Scientist: This site on a translation elongation factor-like protein from Chloroflexota mixes small nonpolar patches with acidic and basic side chains. How does a nanobody cover the greasy parts without leaving a charge buried and unpaired?

The target is: MSEVEIGKVTDFFAKPVVAGIQLSSALRIGDKIHVKGNSTDMELTVKSMQIERVSVTEGKPGDIVGVEVPDRVRRGDKVYRITEGP

The starting nanobody, our first template, is: QVQLVESGGGLVQAGGSLRLSCAASGSIRDIVLMGWYRQAPGKQREVVATSREGGTLYYADSVKGRFTISRDNDKNTVDLQMNNLKPEDTADYYCRALPARSEYDGDGYWGQGTQVTVSS

This is the structural model for those sequences.
């Protein structure tokens, strides 16, 4: 298992429990991600992603994407993609 | 002002089962998420399972297929059925509730915790 930083949390919306993530690398539906910060340590599989309220299957570097998260995350939390090694 | 009260923790042999229960009281309107976290000694608190408004469920990969979260909106409870327990499940388990009005600085509500110990 390896982790590569692919973005950071810029916003959290309590209803419907969604994080705004500014991407520095591509992110796709089905990717596993790890959100880490001072009070945050959670892993999830990306099941849905939105850009400006439009559902998308991929986010690109520079995009701000909305992603459902298991609970509150905080601004500045780092987001990593989890990949299996060769 | 919300109070969360956990019950059901204890000592159990590996392979066994426990059911944790959490009851919410107080100003419980607008709770959009309830769930369970755990913290083992020397580790950061981690999410185990959460249930969102509308019934969407989350499970940590380490507990999928073994743990089941259920929420009763009439009783304002959230339960965690834990089956096939392993020594690595040993931790303090905390009930968690998140209100809709949670701001960037708001943390929501936590219970006092209930200890689960799984012996080999």

Colleague: The structures and binding effects here are all computed, not measured in a laboratory. Numbering runs sequentially along each chain, not by an antibody scheme. Every substitution is in the binder, and each round is compared with the template, the best design so far.

Scientist: Do V32L in CDR1 and S102E in CDR3 render the binder less effective?

Colleague: Yes, far less, by prediction. V32 grazes the target's A14 and V17, and the backbone of S102 hydrogen-bonds to the target's R72. The variant has no reliable docked structure, so neither the extra bulk nor the new charge can be singled out.

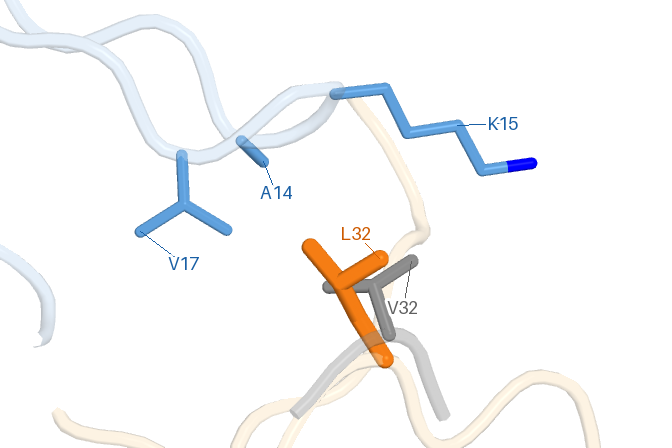
V32L near the target's A14, K15 and V17, with old side chains gray, new ones orange and target residues blue. Only one of the repeated predictions is pictured each time, with dashes for its possible hydrogen bonds; the description keeps to bonds found in a majority of the models.

Scientist: Might R52N, in CDR2, be expected to bind more poorly?

Colleague: No; binding should be similar, and the template stays. Arginine lies against the target's V17 and E68, forms a salt bridge with E68 and hydrogen-bonds to the V69 backbone. Asparagine trades all that for a hydrogen bond to the target's P16 backbone, suggesting the salt bridge is worth little overall.

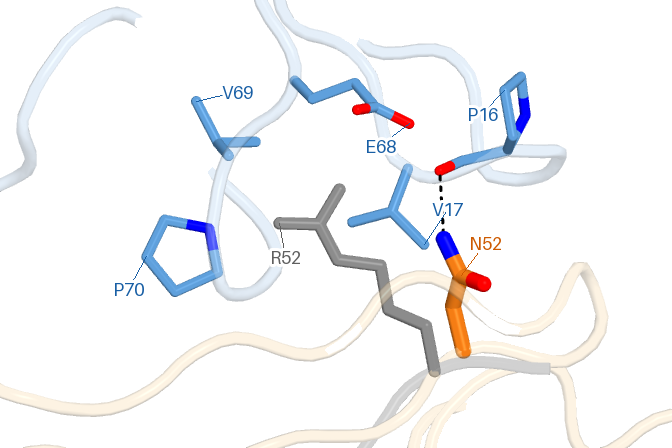
R52N beside the target's P16, V17, E68 and V69.

Scientist: After T50D, also in CDR2, does it bind more or less avidly?

Colleague: Much less avidly, the predictions say. Threonine hydrogen-bonds to the backbone of the target's P70, while the variant finds no dependable placement. Aspartate probably cannot donate that bond, and it brings negative charge near the target's D71.

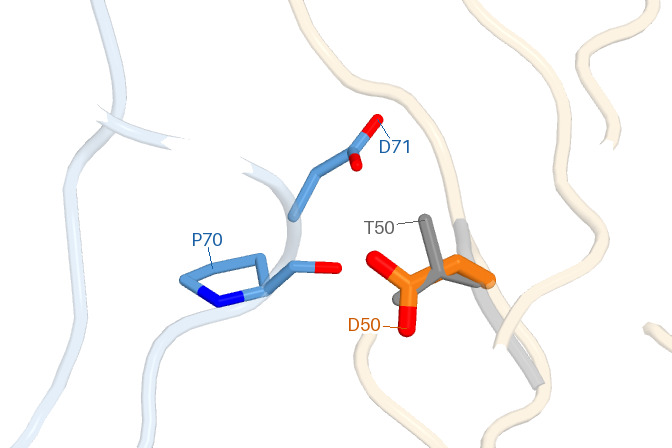
T50D laid onto the template's pose, by the target's P70 and D71.

Scientist: Is Y58L, further along CDR2, a gain or a loss?

Colleague: A large predicted loss. Tyrosine rests on the target's P70 and hydrogen-bonds to its E43 backbone. With leucine, the complex is uncertain. Both ring and hydroxyl are gone, so either could be what is missed.

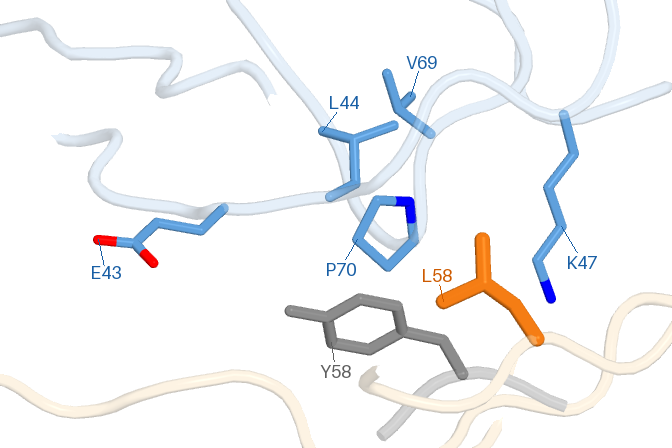
Y58L near the target's E43, L44 and P70.

Scientist: Say whether R52L with Y58D raises binding.

Colleague: It doesn't; predicted binding falls sharply, and no convincing complex emerges. The pair removes arginine's bonds to the target's E68 and V69 and replaces the ring on its P70 with a charge. Their separate effects are unresolved here.

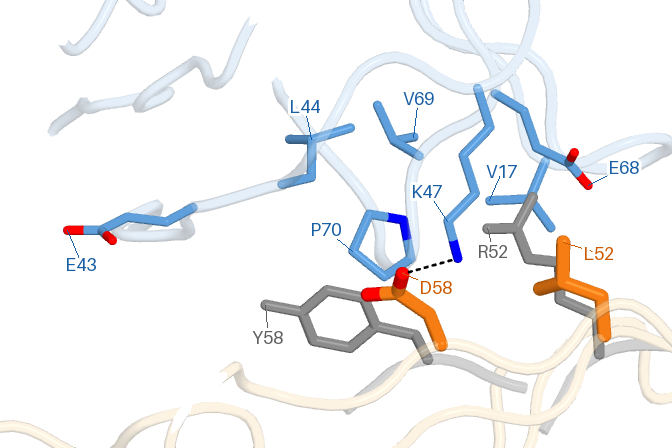
R52L and Y58D, with the target's V17, E43, E68 and P70.

Scientist: Label G54S with Y58F, both in CDR2, as gain, loss or neutral.

Colleague: A predicted gain, and the new template. Phenylalanine gives up the hydrogen bond to the target's E43 but keeps P70 and adds L44, while the binder's V32 and R52 engage the target's V17 more. Position 54 has no lasting contact before or after. The ring seems to matter more than the hydroxyl, though the two substitutions share the credit.

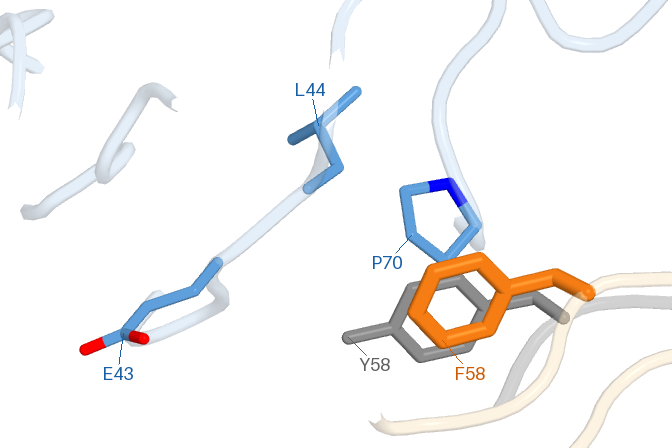
Y58F beside the target's E43, L44 and P70.

Scientist: Does R52L alone render this template less effective?

Colleague: No, more effective by prediction, so it is carried forward. Leucine loses arginine's hydrogen bonds to the target's P16, V17 and V69 backbone but still lies against V17 and E68. The binder's S54 now hydrogen-bonds to that E68, and its V32 and T50 settle on the target's A14 and P70, though its Y37 packs less on the target's D71. A compact nonpolar group apparently lets the neighbors close in. This also casts suspicion on Y58D in the earlier pair.

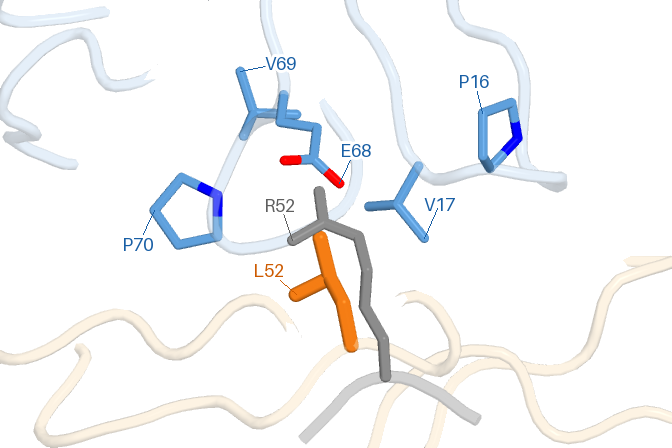
R52L among the target's P16, V17, E68 and V69.

Scientist: Might L33R in CDR1 with L57F in CDR2 bind more poorly?

Colleague: Yes, far poorer binding is expected, with no trustworthy arrangement. L33 sits against the target's V17 and D71, and the L57 backbone hydrogen-bonds to the target's K47. Arginine could pair with an aspartate in principle but may be too long here; L57F could also contribute.

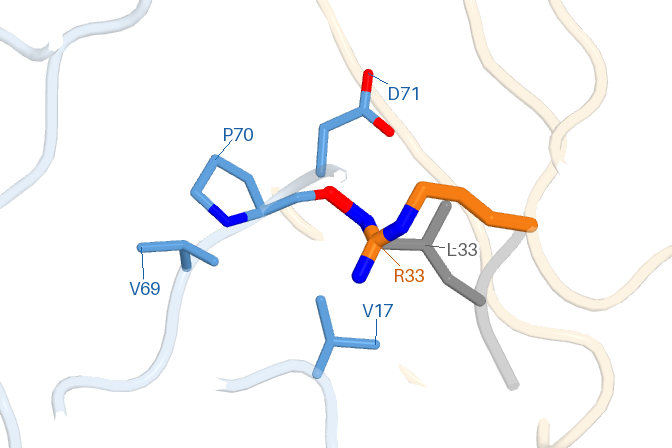
L33R near the target's V17, P70 and D71.

Scientist: After R96H and L98D in CDR3, is binding more or less avid?

Colleague: Much less avid in the model, which cannot place the variant with confidence. R96 forms a salt bridge with the target's D71, and L98 leans on the target's F12. Histidine is shorter and mostly neutral, and aspartate suits an aromatic face poorly, so either could be responsible.

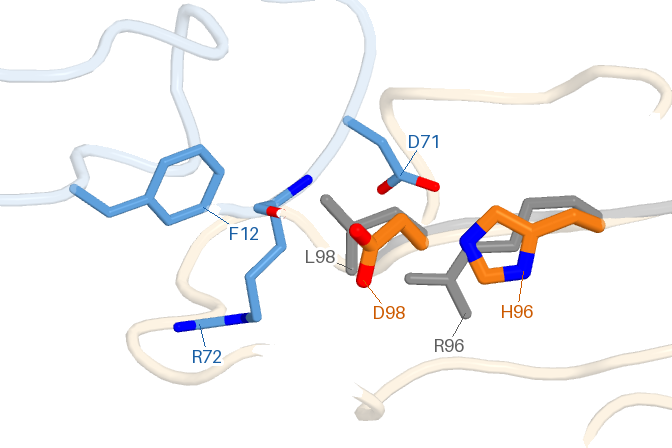
R96H and L98D laid onto the template's pose, by the target's F12, D71 and R72.

Scientist: Would you call L33F with L52F a gain or a loss?

Colleague: A large loss, as computed. Both leucines touch the target's V17, with L33 also on D71 and L52 on E68. The variant lacks a credible binding mode, perhaps because rings crowd that shared patch.

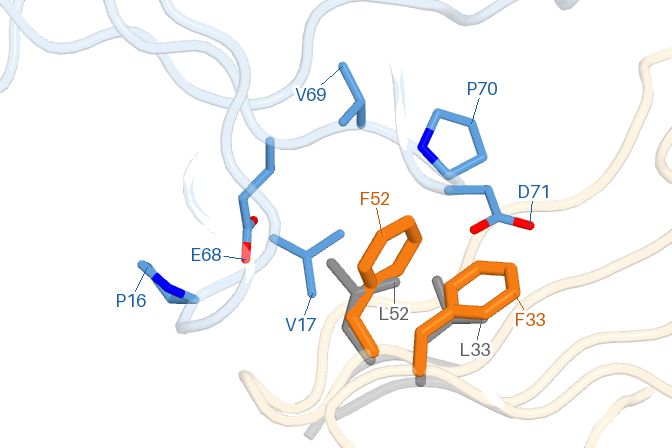
L33F and L52F laid onto the template's pose, around the target's V17, E68 and D71.

Scientist: Say whether I28T in CDR1 with L57I raises binding.

Colleague: It doesn't; predicted binding is flat, and neither is kept. Position 28 stays clear of the target, while position 57 goes from a backbone hydrogen bond with the target's K47 to a glancing touch. That bond looks dispensable.

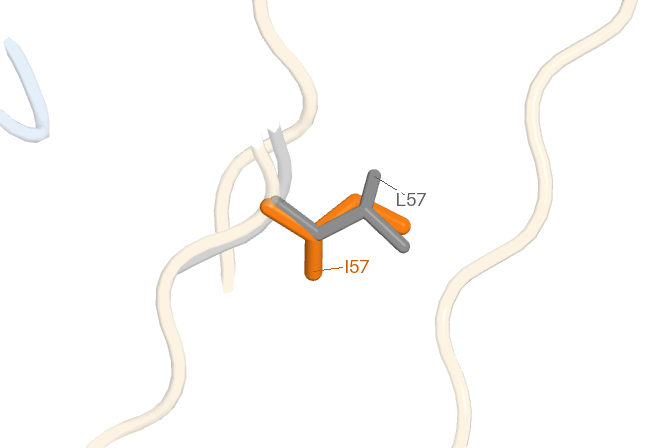
L57I, with no target residue close enough to draw.

Scientist: Label R29S in CDR1 with P99V in CDR3 as gain, loss or neutral.

Colleague: Gain, by prediction, and this becomes the template. P99 only brushes the target's A14, and neither new residue holds a contact. Elsewhere, the binder's E103 gains backbone-to-backbone hydrogen bonds with the target's A14 and K15, and its Y104 meets the target's F13, while its D107 loses a salt bridge to the target's R74. Removing proline may let CDR3 resettle, but R29S could matter too.

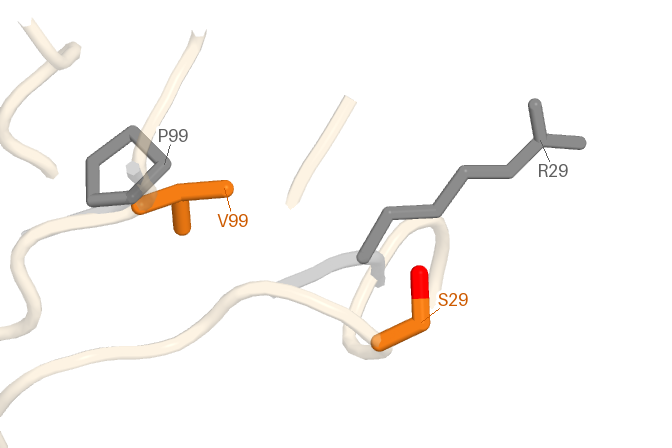
R29S and P99V, with no target residue close enough to draw.

Scientist: Does L52F by itself render the binder less effective?

Colleague: Yes, far less in the predictions. Leucine fits against the target's V17, E68 and P70. Phenylalanine shifts from E68 to V69, and the binder's S54 and T56 both lose their hydrogen bonds to E68. The ring seems to push these neighbors off their partner.

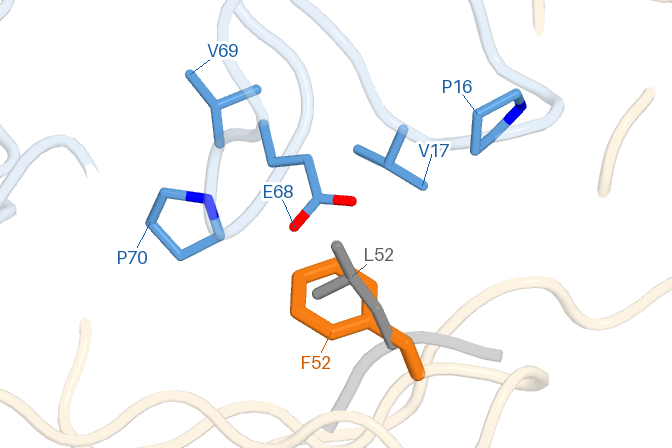
L52F among the target's V17, E68, V69 and P70.

Scientist: Might L33G be expected to bind more poorly?

Colleague: Yes, much more poorly, as modelled. Glycine gives up leucine's contacts with the target's V17 and D71. The binder's L98 takes them over but leaves the target's F12, and the binder's D30 loses its salt bridge to the target's K15. Filling the hole apparently costs contacts elsewhere.

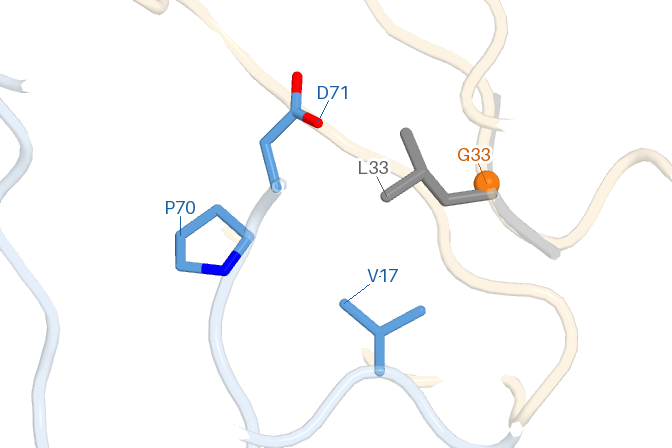
L33G by the target's V17, P70 and D71.

Scientist: After F58R, does it bind more or less avidly?

Colleague: Far less avidly, the model suggests. In this template, phenylalanine spans the target's L44, K47, E68, V69 and P70. The arginine variant has no settled docking, plausibly because a flexible, charged side chain covers that largely nonpolar surface badly.

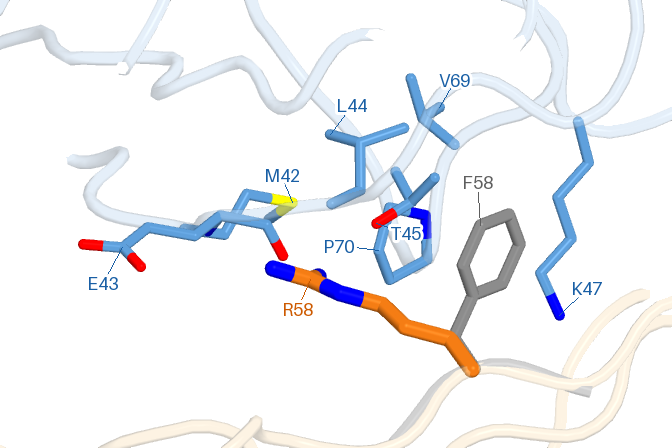
F58R laid onto the template's pose, near the target's L44, K47, V69 and P70.

Scientist: Is Y104W, in CDR3, a gain or a loss?

Colleague: A large computed loss. Tyrosine lies against the target's F13, whereas tryptophan keeps no stable contact. The binder's D30, L33 and E103 also lose their links to the target's K15, V17 and A14, respectively. The larger ring may unsettle the whole fit.

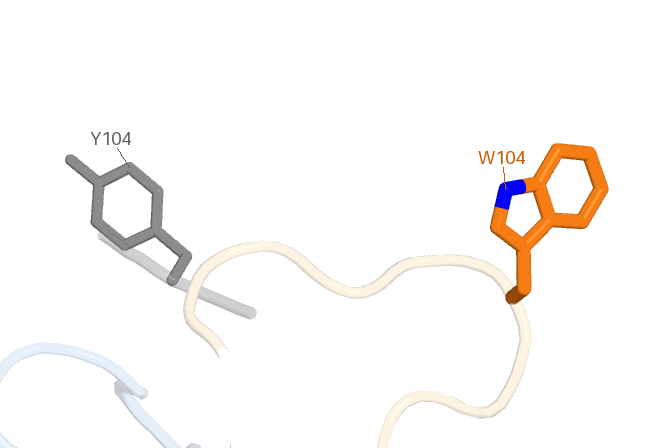
Y104W with the old binder laid onto the new pose, and no target residue close enough to draw.

Scientist: Say whether L52I with T56L, both in CDR2, raises binding.

Colleague: It doesn't; it lowers predicted binding. Isoleucine keeps the target's V17 and E68 but loses P70. Leucine at 56 touches the target's K47 and E68 but lacks threonine's hydroxyl for bonding to E68. Either loss could explain it.

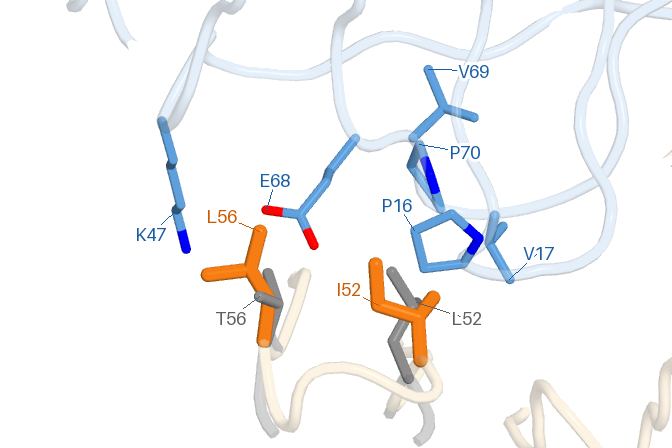
L52I and T56L near the target's V17, K47, E68 and P70.

Scientist: Label F58W as gain, loss or neutral.

Colleague: Loss, as predicted. Tryptophan touches the same target residues as phenylalanine, so local contacts don't explain it. Farther away, the binder's L98 gains the target's R72, but its E103 and Y104 let go of the target's A14, K15 and F13. The added bulk may tilt the binder.

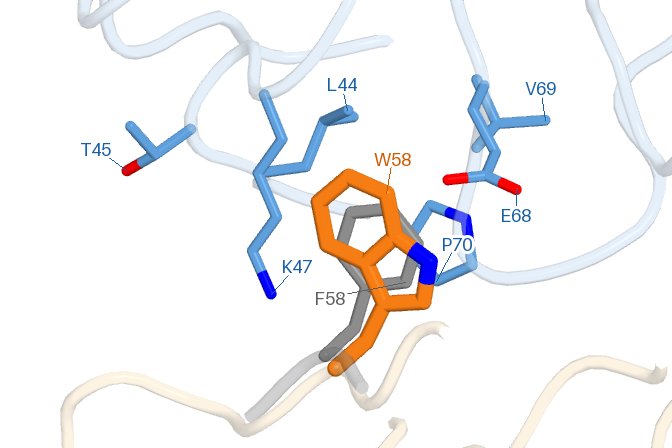
F58W against the target's L44, K47, E68, V69 and P70.

Scientist: Do T50V and the CDR3 substitution A100E render the binder less effective?

Colleague: Yes, less effective by prediction. Valine still touches the target's P70 but cannot hydrogen-bond to its backbone. Glutamate keeps alanine's contact with the target's K15 but loses A14, as does the binder's E103. The salt bridge to that K15 passes from the binder's D30 to its E53. Neither substitution is isolated.

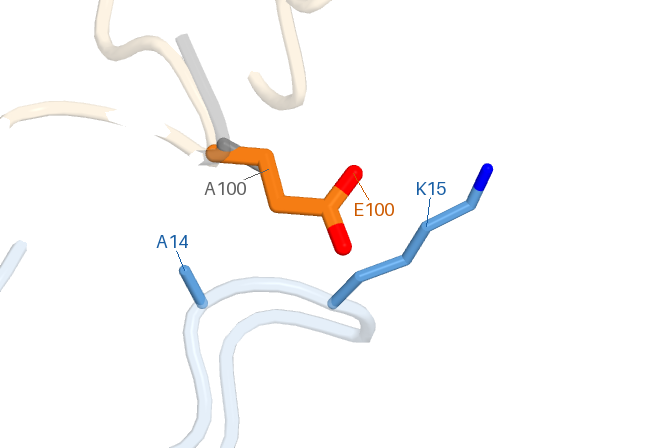
A100E beside the target's A14 and K15.

Scientist: Which design comes out best overall?

Colleague: The template carrying R29S, R52L, G54S, Y58F and P99V. It is predicted to bind far better than the start, with a confidently modelled interface.

Its sequence is: QVQLVESGGGLVQAGGSLRLSCAASGSISDIVLMGWYRQAPGKQREVVATSLESGTLFYADSVKGRFTISRDNDKNTVDLQMNNLKPEDTADYYCRALVARSEYDGDGYWGQGTQVTVSS

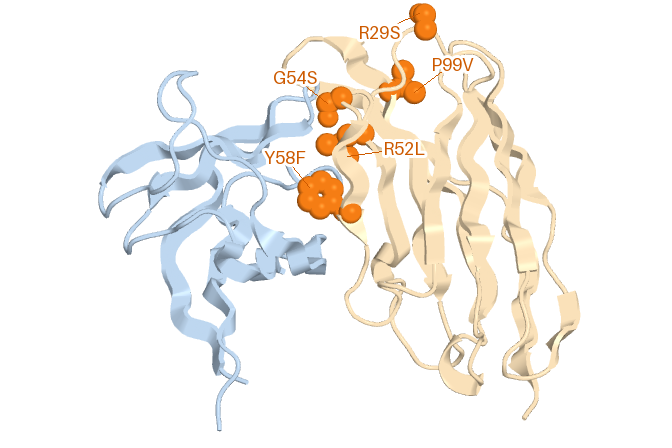
The final complex, with the target pale blue, the binder pale orange and side chains that differ from the start as orange spheres.

Scientist: So what does this target want from a binder?

Colleague: The predictions favor closely sized nonpolar side chains: phenylalanine at binder position 58 over the target's L44 and P70, leucines at 33 and 52 around the target's V17, and tyrosine at 104 against the target's F13.

Around these they favor hydroxyls, with the binder's T50 on the target's P70 backbone and its S54 and T56 on the target's E68. The best model also pairs the binder's R96 with the target's D71, rests the binder's L98 on the target's F12, and bonds the CDR3 backbone to the target's A14 and K15. Several of these assignments rest on paired substitutions and are less certain.

They disfavor charge at binder positions 50 and 58, leucine at 58, a cavity at 33, and oversized rings at 52, 58 and 104. Fit appears to count for more here than added bulk or another salt bridge.